Residue replacements in a nanobody designed against a Campylobacter DUF1273 protein

The nanobody covers a largely helical surface of a Campylobacter DUF1273 domain-containing protein, where glutamates and lysines lie beside hydrophobic side chains. All structures, and all gains, losses and ties in binding, are computed rather than measured.

Target sequence: MVIALTGHVKVKKALNKTTHPNIETNEEAFEVLEKLIIETINNNFHDNENLVFVSGMAKGADEIFALIAMKMKKKLILCIPNKISWHKSRGADRYDEILNYENVEIKEIKKDYNGGNFYYGYFARNQAMVDLIDDDGALLAFHRYDSGGVVDTIRRAKKANKKIIEF

Starting nanobody sequence: QVQLVESGGGLVQAGGSLRLSCAASGFIFSLYKAHWYRQAPGKEREWVAAISLLGIFIHYADSVKGRFTISRDNAKNTVYLQMNSLKPEDTAVYYCNVPDVLVPPGEDEYWGQGTQVTVSA

Computed backbone of the complex, before any changes:
Amino acid sequence: MVIALTGHVKVKKALNKTTHPNIETNEEAFEVLEKLIIETINNNFHDNENLVFVSGMAKGADEIFALIAMKMKKKLILCIPNKISWHKSRGADRYDEILNYENVEIKEIKKDYNGGNFYYGYFARNQAMVDLIDDDGALLAFHRYDSGGVVDTIRRAKKANKKIIEF
Amino acid sequence: QVQLVESGGGLVQAGGSLRLSCAASGFIFSLYKAHWYRQAPGKEREWVAAISLLGIFIHYADSVKGRFTISRDNAKNTVYLQMNSLKPEDTAVYYCNVPDVLVPPGEDEYWGQGTQVTVSA
Repeated sequence: MVIALTGHVKVKKALNKTTHPNIETNEEAFEVLEKLIIETINNNFHDNENLVFVSGMAKGADEIFALIAMKMKKKLILCIPNKISWHKSRGADRYDEILNYENVEIKEIKKDYNGGNFYYGYFARNQAMVDLIDDDGALLAFHRYDSGGVVDTIRRAKKANKKIIEF
Repeated sequence: QVQLVESGGGLVQAGGSLRLSCAASGFIFSLYKAHWYRQAPGKEREWVAAISLLGIFIHYADSVKGRFTISRDNAKNTVYLQMNSLKPEDTAVYYCNVPDVLVPPGEDEYWGQGTQVTVSA
């Protein structure tokens, strides 16, 4: 079962605007998101022996999802926009720790580099994540407001008839 | 019935090490944060460390940072406190606690008997 995640970079903002208005620190927000993701997995995937996690390595929700996979000792696939050297300063804070996880598969997603427009790398990364979701898997969407990355990934998953679990 | 059972305490000389264990039962341990507290004679109970559901986020009181390590094993429903470089000031009864577990009306959070740690000079 291959599960991918799309979600917000600004986790505290997303939670404060919706379900948790009294969160004061980013650390508290990340602990709440850890719980929400685990509950979503447990409620939707009762037999989770063969879970494979797909993360896009952005800050916030993508990073927490990758760290959950590591702690659950599951296979983790990283879809990295363009290349590691470009994305590492733009992505997850614990980037090197996640890269060094023993059960990781790294996919650098390059598409139509034309005139230095690296933003095509983000869209190609989102499509690659969706393509990896199998029939028993889903896109887990931490979707609390409309943002470009979250909406783009959801739209791609709908077009590909993938299961989507918003939480 | 919710139970928290601490073990691994004892008498140790300053500079020594101990590993405390806390076995949890009667609830789904992996859905809750776990904490260690301690209480010295004649003092209020003080917070020592916390660990999130999967151990991604870990926090320590300033008095124990760098000397103590909290960890958990959700398959065994157990939380641990590795205590190194022990000082006489660490002498206390140590308790684990899971603050979000439902308690009966009129009761505080569940507390075990704790485990005594005594650090001699």

Numbering is sequential along each chain, and all replacements are in the binder. Initially its CDR2 loop supplies most of the interface, while Lys33 of CDR1 pairs with target Glu31. Each mutant is made from, and compared with, the best design so far, the incumbent.

Leu31Pro+Leu53Pro renders the binder far less potent in predicted binding. In the incumbent, Leu31 (CDR1) grazes target Ile38 and Asn42, and Leu53 (CDR2) rests against target Lys35 and Ile38. The mutant cannot be placed reliably, perhaps because proline distorts either loop.

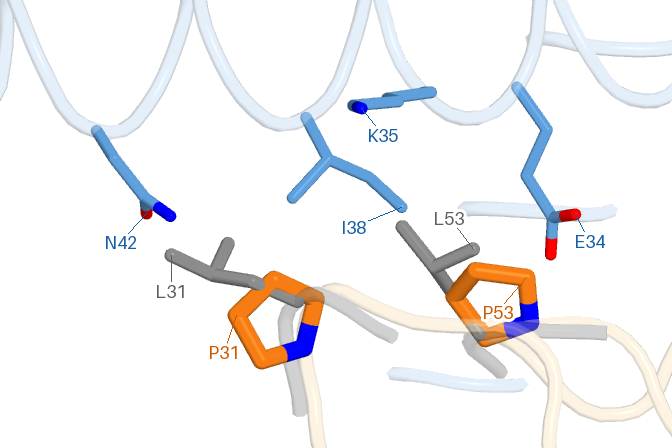
Leu31Pro+Leu53Pro overlaid on the earlier pose, with old side chains gray, new ones orange, and target Glu34, Lys35, Ile38 and Asn42 blue. Throughout, dashed lines are the polar contacts of just the one model drawn; the text goes by what most predictions agree on, which may be fewer bonds.

Introducing Ser52Tyr+His59Tyr into CDR2 sharply lowers predicted affinity. Ser52 and His59 hydrogen-bond to target Glu34 and Glu31, respectively, whereas the mutant has no dependable binding mode. Tyrosine can donate such bonds but may be too large here.

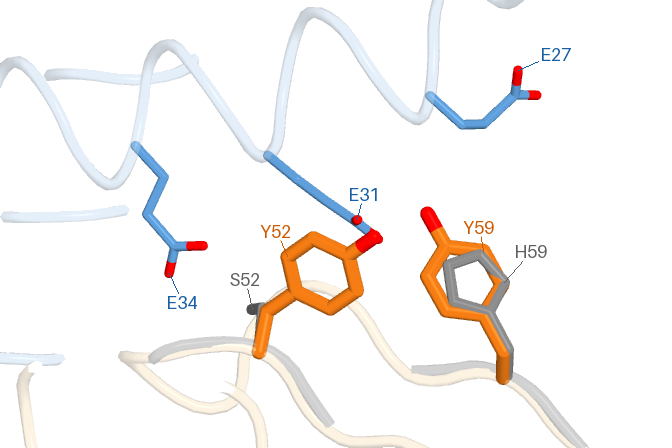
Ser52Tyr+His59Tyr overlaid on the earlier pose, near target Glu27, Glu31 and Glu34.

The computed effect of Leu31Pro+Ile56Asn is greatly reduced target engagement. Ile56 (CDR2) lies against target Glu34, Leu67, Ile68 and Lys71, a partly hydrophobic patch that polar asparagine probably suits poorly. The proline could equally explain the mutant's uncertain placement.

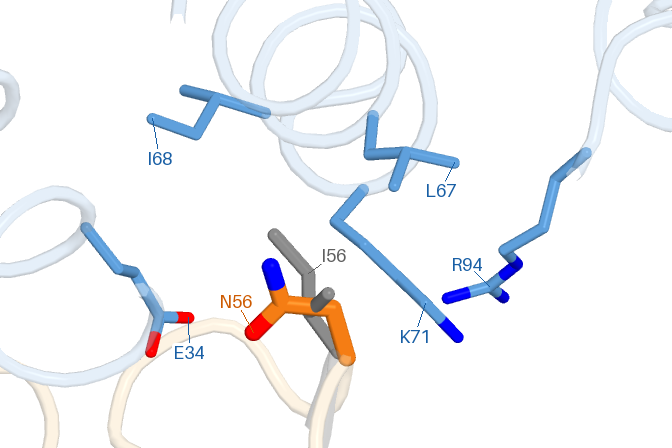
Ile56Asn overlaid on the earlier pose, near target Glu34, Leu67, Ile68 and Lys71.

Lys33Arg+Pro99Glu leaves the predicted hold on the target much tighter, and this mutant becomes the incumbent. Arg33 keeps the salt bridge to target Glu31 and also presses against that residue; position 99 (CDR3) makes no lasting contact before or after. Binder Leu31 gains a backbone hydrogen bond to target Lys35, Ser52 touches target Glu31, and His59 hydrogen-bonds to target Glu27. Either replacement might have helped the loops settle.

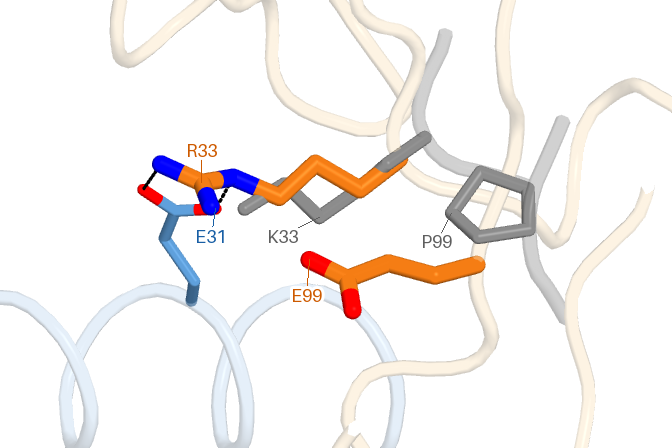
Lys33Arg+Pro99Glu, shown with target Glu31.

In mutant Arg33Thr+Leu53Phe, modelled binding is greatly diminished, and no convincing complex emerges. Threonine cannot form the salt bridge to target Glu31, and phenylalanine may crowd target Lys35 and Ile38.

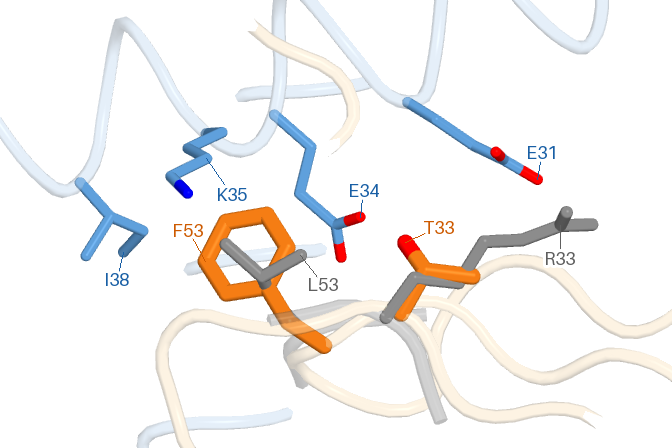
Arg33Thr+Leu53Phe, shown with target Glu31, Glu34, Lys35 and Ile38.

Gly55Arg+Val101Tyr is predicted to make the binder far less potent. Gly55 (CDR2) only brushes target Glu34 and Lys71, while Val101 (CDR3) sits against target Val32 and Lys35. Added bulk at either site may explain why the mutant lacks a well-defined placement.

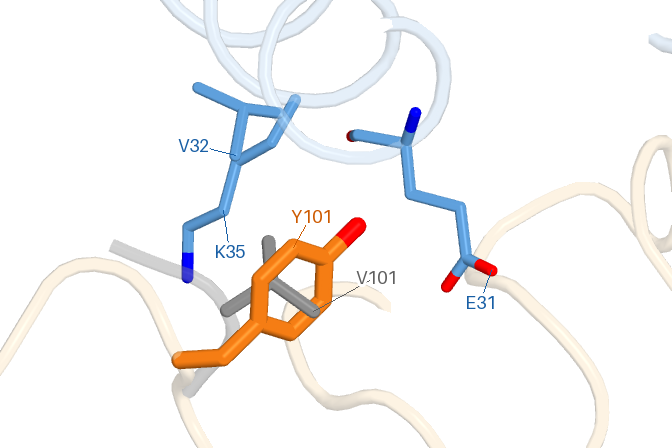
Val101Tyr, shown with target Glu31, Val32 and Lys35.

Introducing Arg33Lys+Gly55Ser raises predicted affinity, and both replacements are carried forward alongside Glu99. The restored lysine keeps the packing and salt bridge with target Glu31, and Ser55, like glycine, scarcely reaches target Glu34 and Lys71. Binder Ser52 loses its contact with target Glu31. These contacts do not explain the gain.

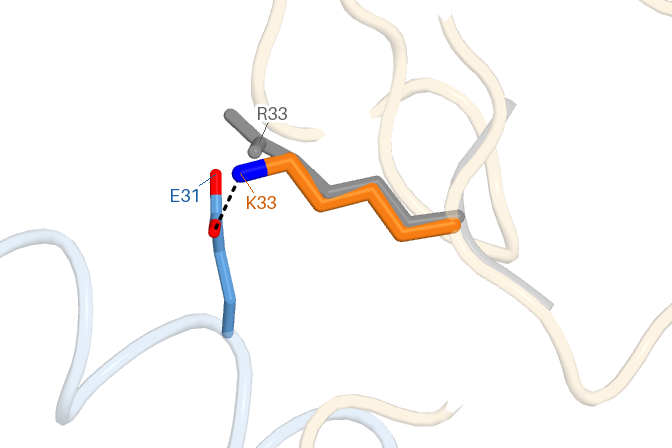
Arg33Lys, shown with target Glu31.

With Ser52Ile+Leu54Pro, computed engagement falls far below the incumbent's, and the binding geometry is unresolved. Isoleucine lacks the hydroxyl that Ser52 offers target Glu34. Leu54 (CDR2) makes a backbone hydrogen bond to that glutamate and nestles against target Ile38, Ile68 and Lys71; proline, shorter and without an amide hydrogen, plausibly fills neither role.

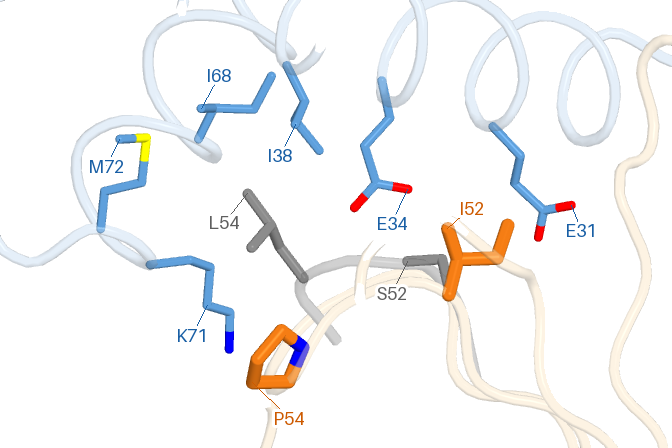
Ser52Ile+Leu54Pro overlaid on the earlier pose, near target Glu34, Ile38, Ile68 and Lys71.

Leu54Arg+His59Tyr leaves the predicted hold much looser, without a trustworthy arrangement of the partners. Arginine would bring positive charge beside target Ile38, Ile68 and Lys71, and tyrosine may disrupt the hydrogen bond from His59 to target Glu27.

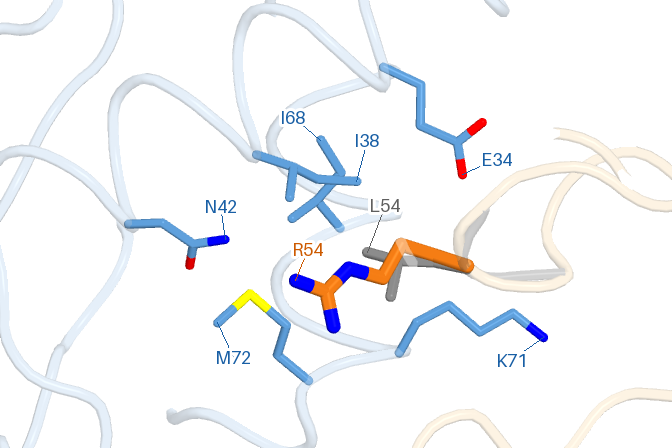
Leu54Arg overlaid on the earlier pose, near target Glu34, Ile38, Ile68 and Lys71.

Mutant Ser52Met+Ile56Thr shows greatly diminished predicted binding and cannot be positioned with confidence. Methionine would forfeit the serine's bond to target Glu34. Ile56, which in the incumbent also makes a backbone hydrogen bond to target Arg94, probably covers target Leu67 and Ile68 better than the smaller, polar threonine.

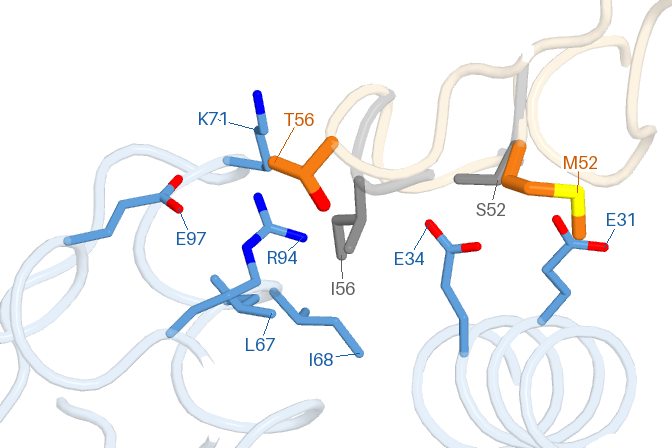
Ser52Met+Ile56Thr overlaid on the earlier pose, near target Glu34, Leu67, Ile68 and Arg94.

Ile28Thr+Asp100Asn renders the binder more potent in predicted binding and gives the new incumbent. Position 28 (CDR1) has no persistent target contact with either side chain. At position 100 (CDR3), a salt bridge to target Lys35 becomes a hydrogen bond, while binder Leu53 gains a backbone hydrogen bond to target Glu34. The charge thus appears dispensable, although neither replacement can be credited alone.

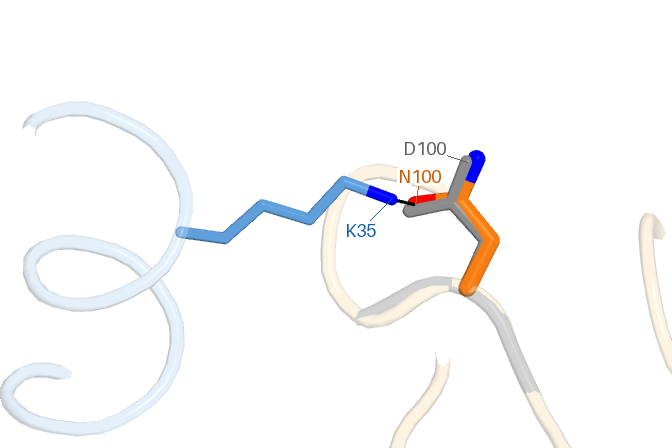
Asp100Asn, shown with target Lys35.

Introducing Leu54Pro+Phe57Leu steeply lowers expected affinity and leaves the complex ill-defined. Proline again threatens the backbone bond to target Glu34, and leucine may not match the broad ring that Phe57 (CDR2) lays against target Glu27, Phe30 and Glu31.

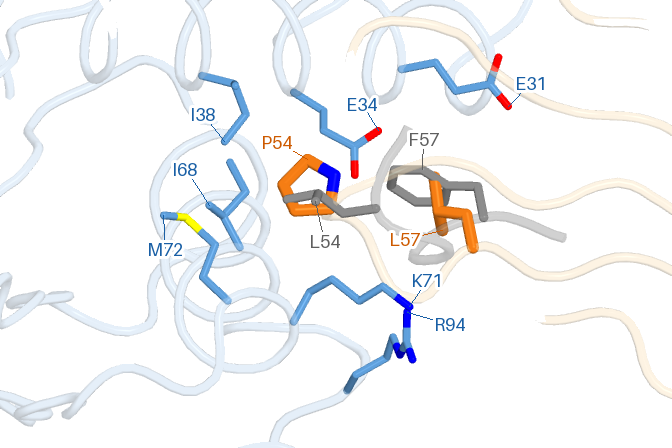
Leu54Pro+Phe57Leu, shown with target Glu31, Glu34, Ile38, Ile68 and Lys71.

The effect of Leu54Val+Ser55Ile is a large reduction in modelled engagement. Val54 keeps the backbone bond to target Glu34 but no longer reaches target Ile68, and Ile55 remains peripheral. Binder Phe57 gains contact with target Ile64, but Ile56 loses target Lys71 and Asn100 loses its bond to target Lys35. Leucine's reach may matter, though bulk at position 55 could also shift the loop.

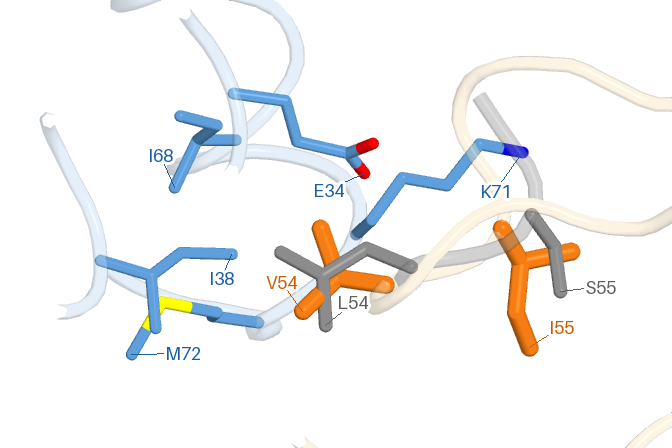
Leu54Val+Ser55Ile, shown with target Glu34, Ile38, Ile68 and Lys71.

His59Asn+Leu102Val leaves the predicted hold about as it was, so the incumbent stays. Asn59 keeps the hydrogen bond to target Glu27 without histidine's packing, and Val102 (CDR3), like leucine, meets target Val32, Lys35 and Leu36. Binder Phe57 adds contact with target Ile64. Both smaller residues seem to retain the chemistry that matters.

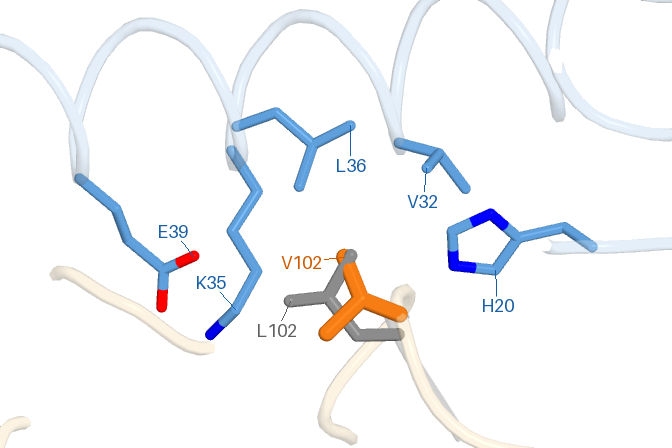
Leu102Val, shown with target Val32, Lys35 and Leu36.

In mutant Lys33Arg+Leu102Tyr, predicted binding is diminished. Arg33 preserves the salt bridge to target Glu31, while Tyr102 keeps target Lys35 and Leu36 but trades target Val32 for His20. Binder Leu31 and Ser52 gain contacts with target Glu39 and Glu31, respectively, yet Asn100 loses its bond to target Lys35. The larger ring may displace CDR3, although its effect is not isolated.

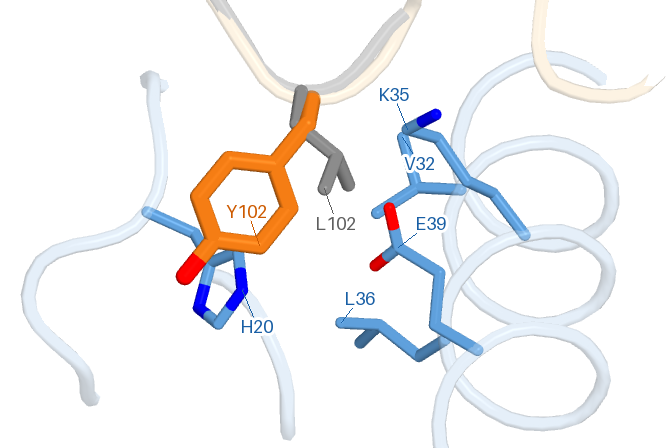
Leu102Tyr, shown with target His20, Val32, Lys35 and Leu36.

The best design overall carries Ile28Thr+Gly55Ser+Pro99Glu+Asp100Asn. Its interface is modelled confidently, and its predicted binding far exceeds that of the starting nanobody.

Final sequence: QVQLVESGGGLVQAGGSLRLSCAASGFTFSLYKAHWYRQAPGKEREWVAAISLLSIFIHYADSVKGRFTISRDNAKNTVYLQMNSLKPEDTAVYYCNVENVLVPPGEDEYWGQGTQVTVSA

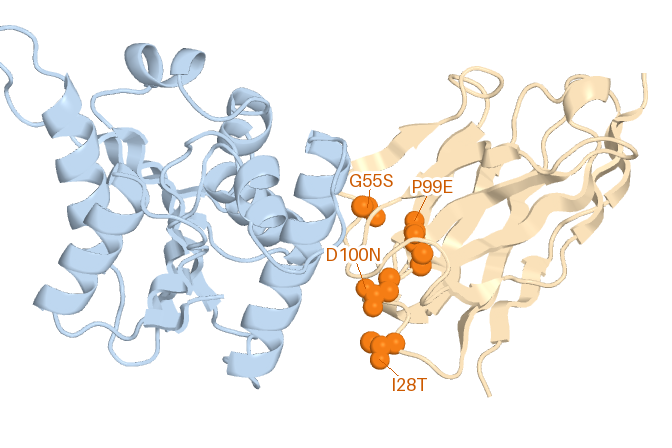
The final complex, with the target pale blue, the binder pale orange, and side chains that differ from the start as orange spheres.

The predictions favor an interface centered on binder CDR2: a small hydrogen-bonding Ser52 and backbone bonds from positions 53 and 54 engage target Glu34, while aliphatic Leu53, Leu54 and Ile56 together cover target Ile38, Leu67, Ile68 and Lys71, and aromatic Phe57 meets target Phe30. Around this core, they favor a positive residue at binder position 33 for target Glu31, histidine or asparagine at 59 for target Glu27, a polar partner at 100 for target Lys35, and modest aliphatic residues at 101 and 102 near target Val32. They disfavor proline at binder positions 31, 53 and 54, bulk at 52 and 55, tyrosine at 59, 101 and 102, a shorter or charged residue at 54, and polarity at 56. Because every mutant pairs two replacements, each single-position preference remains an inference.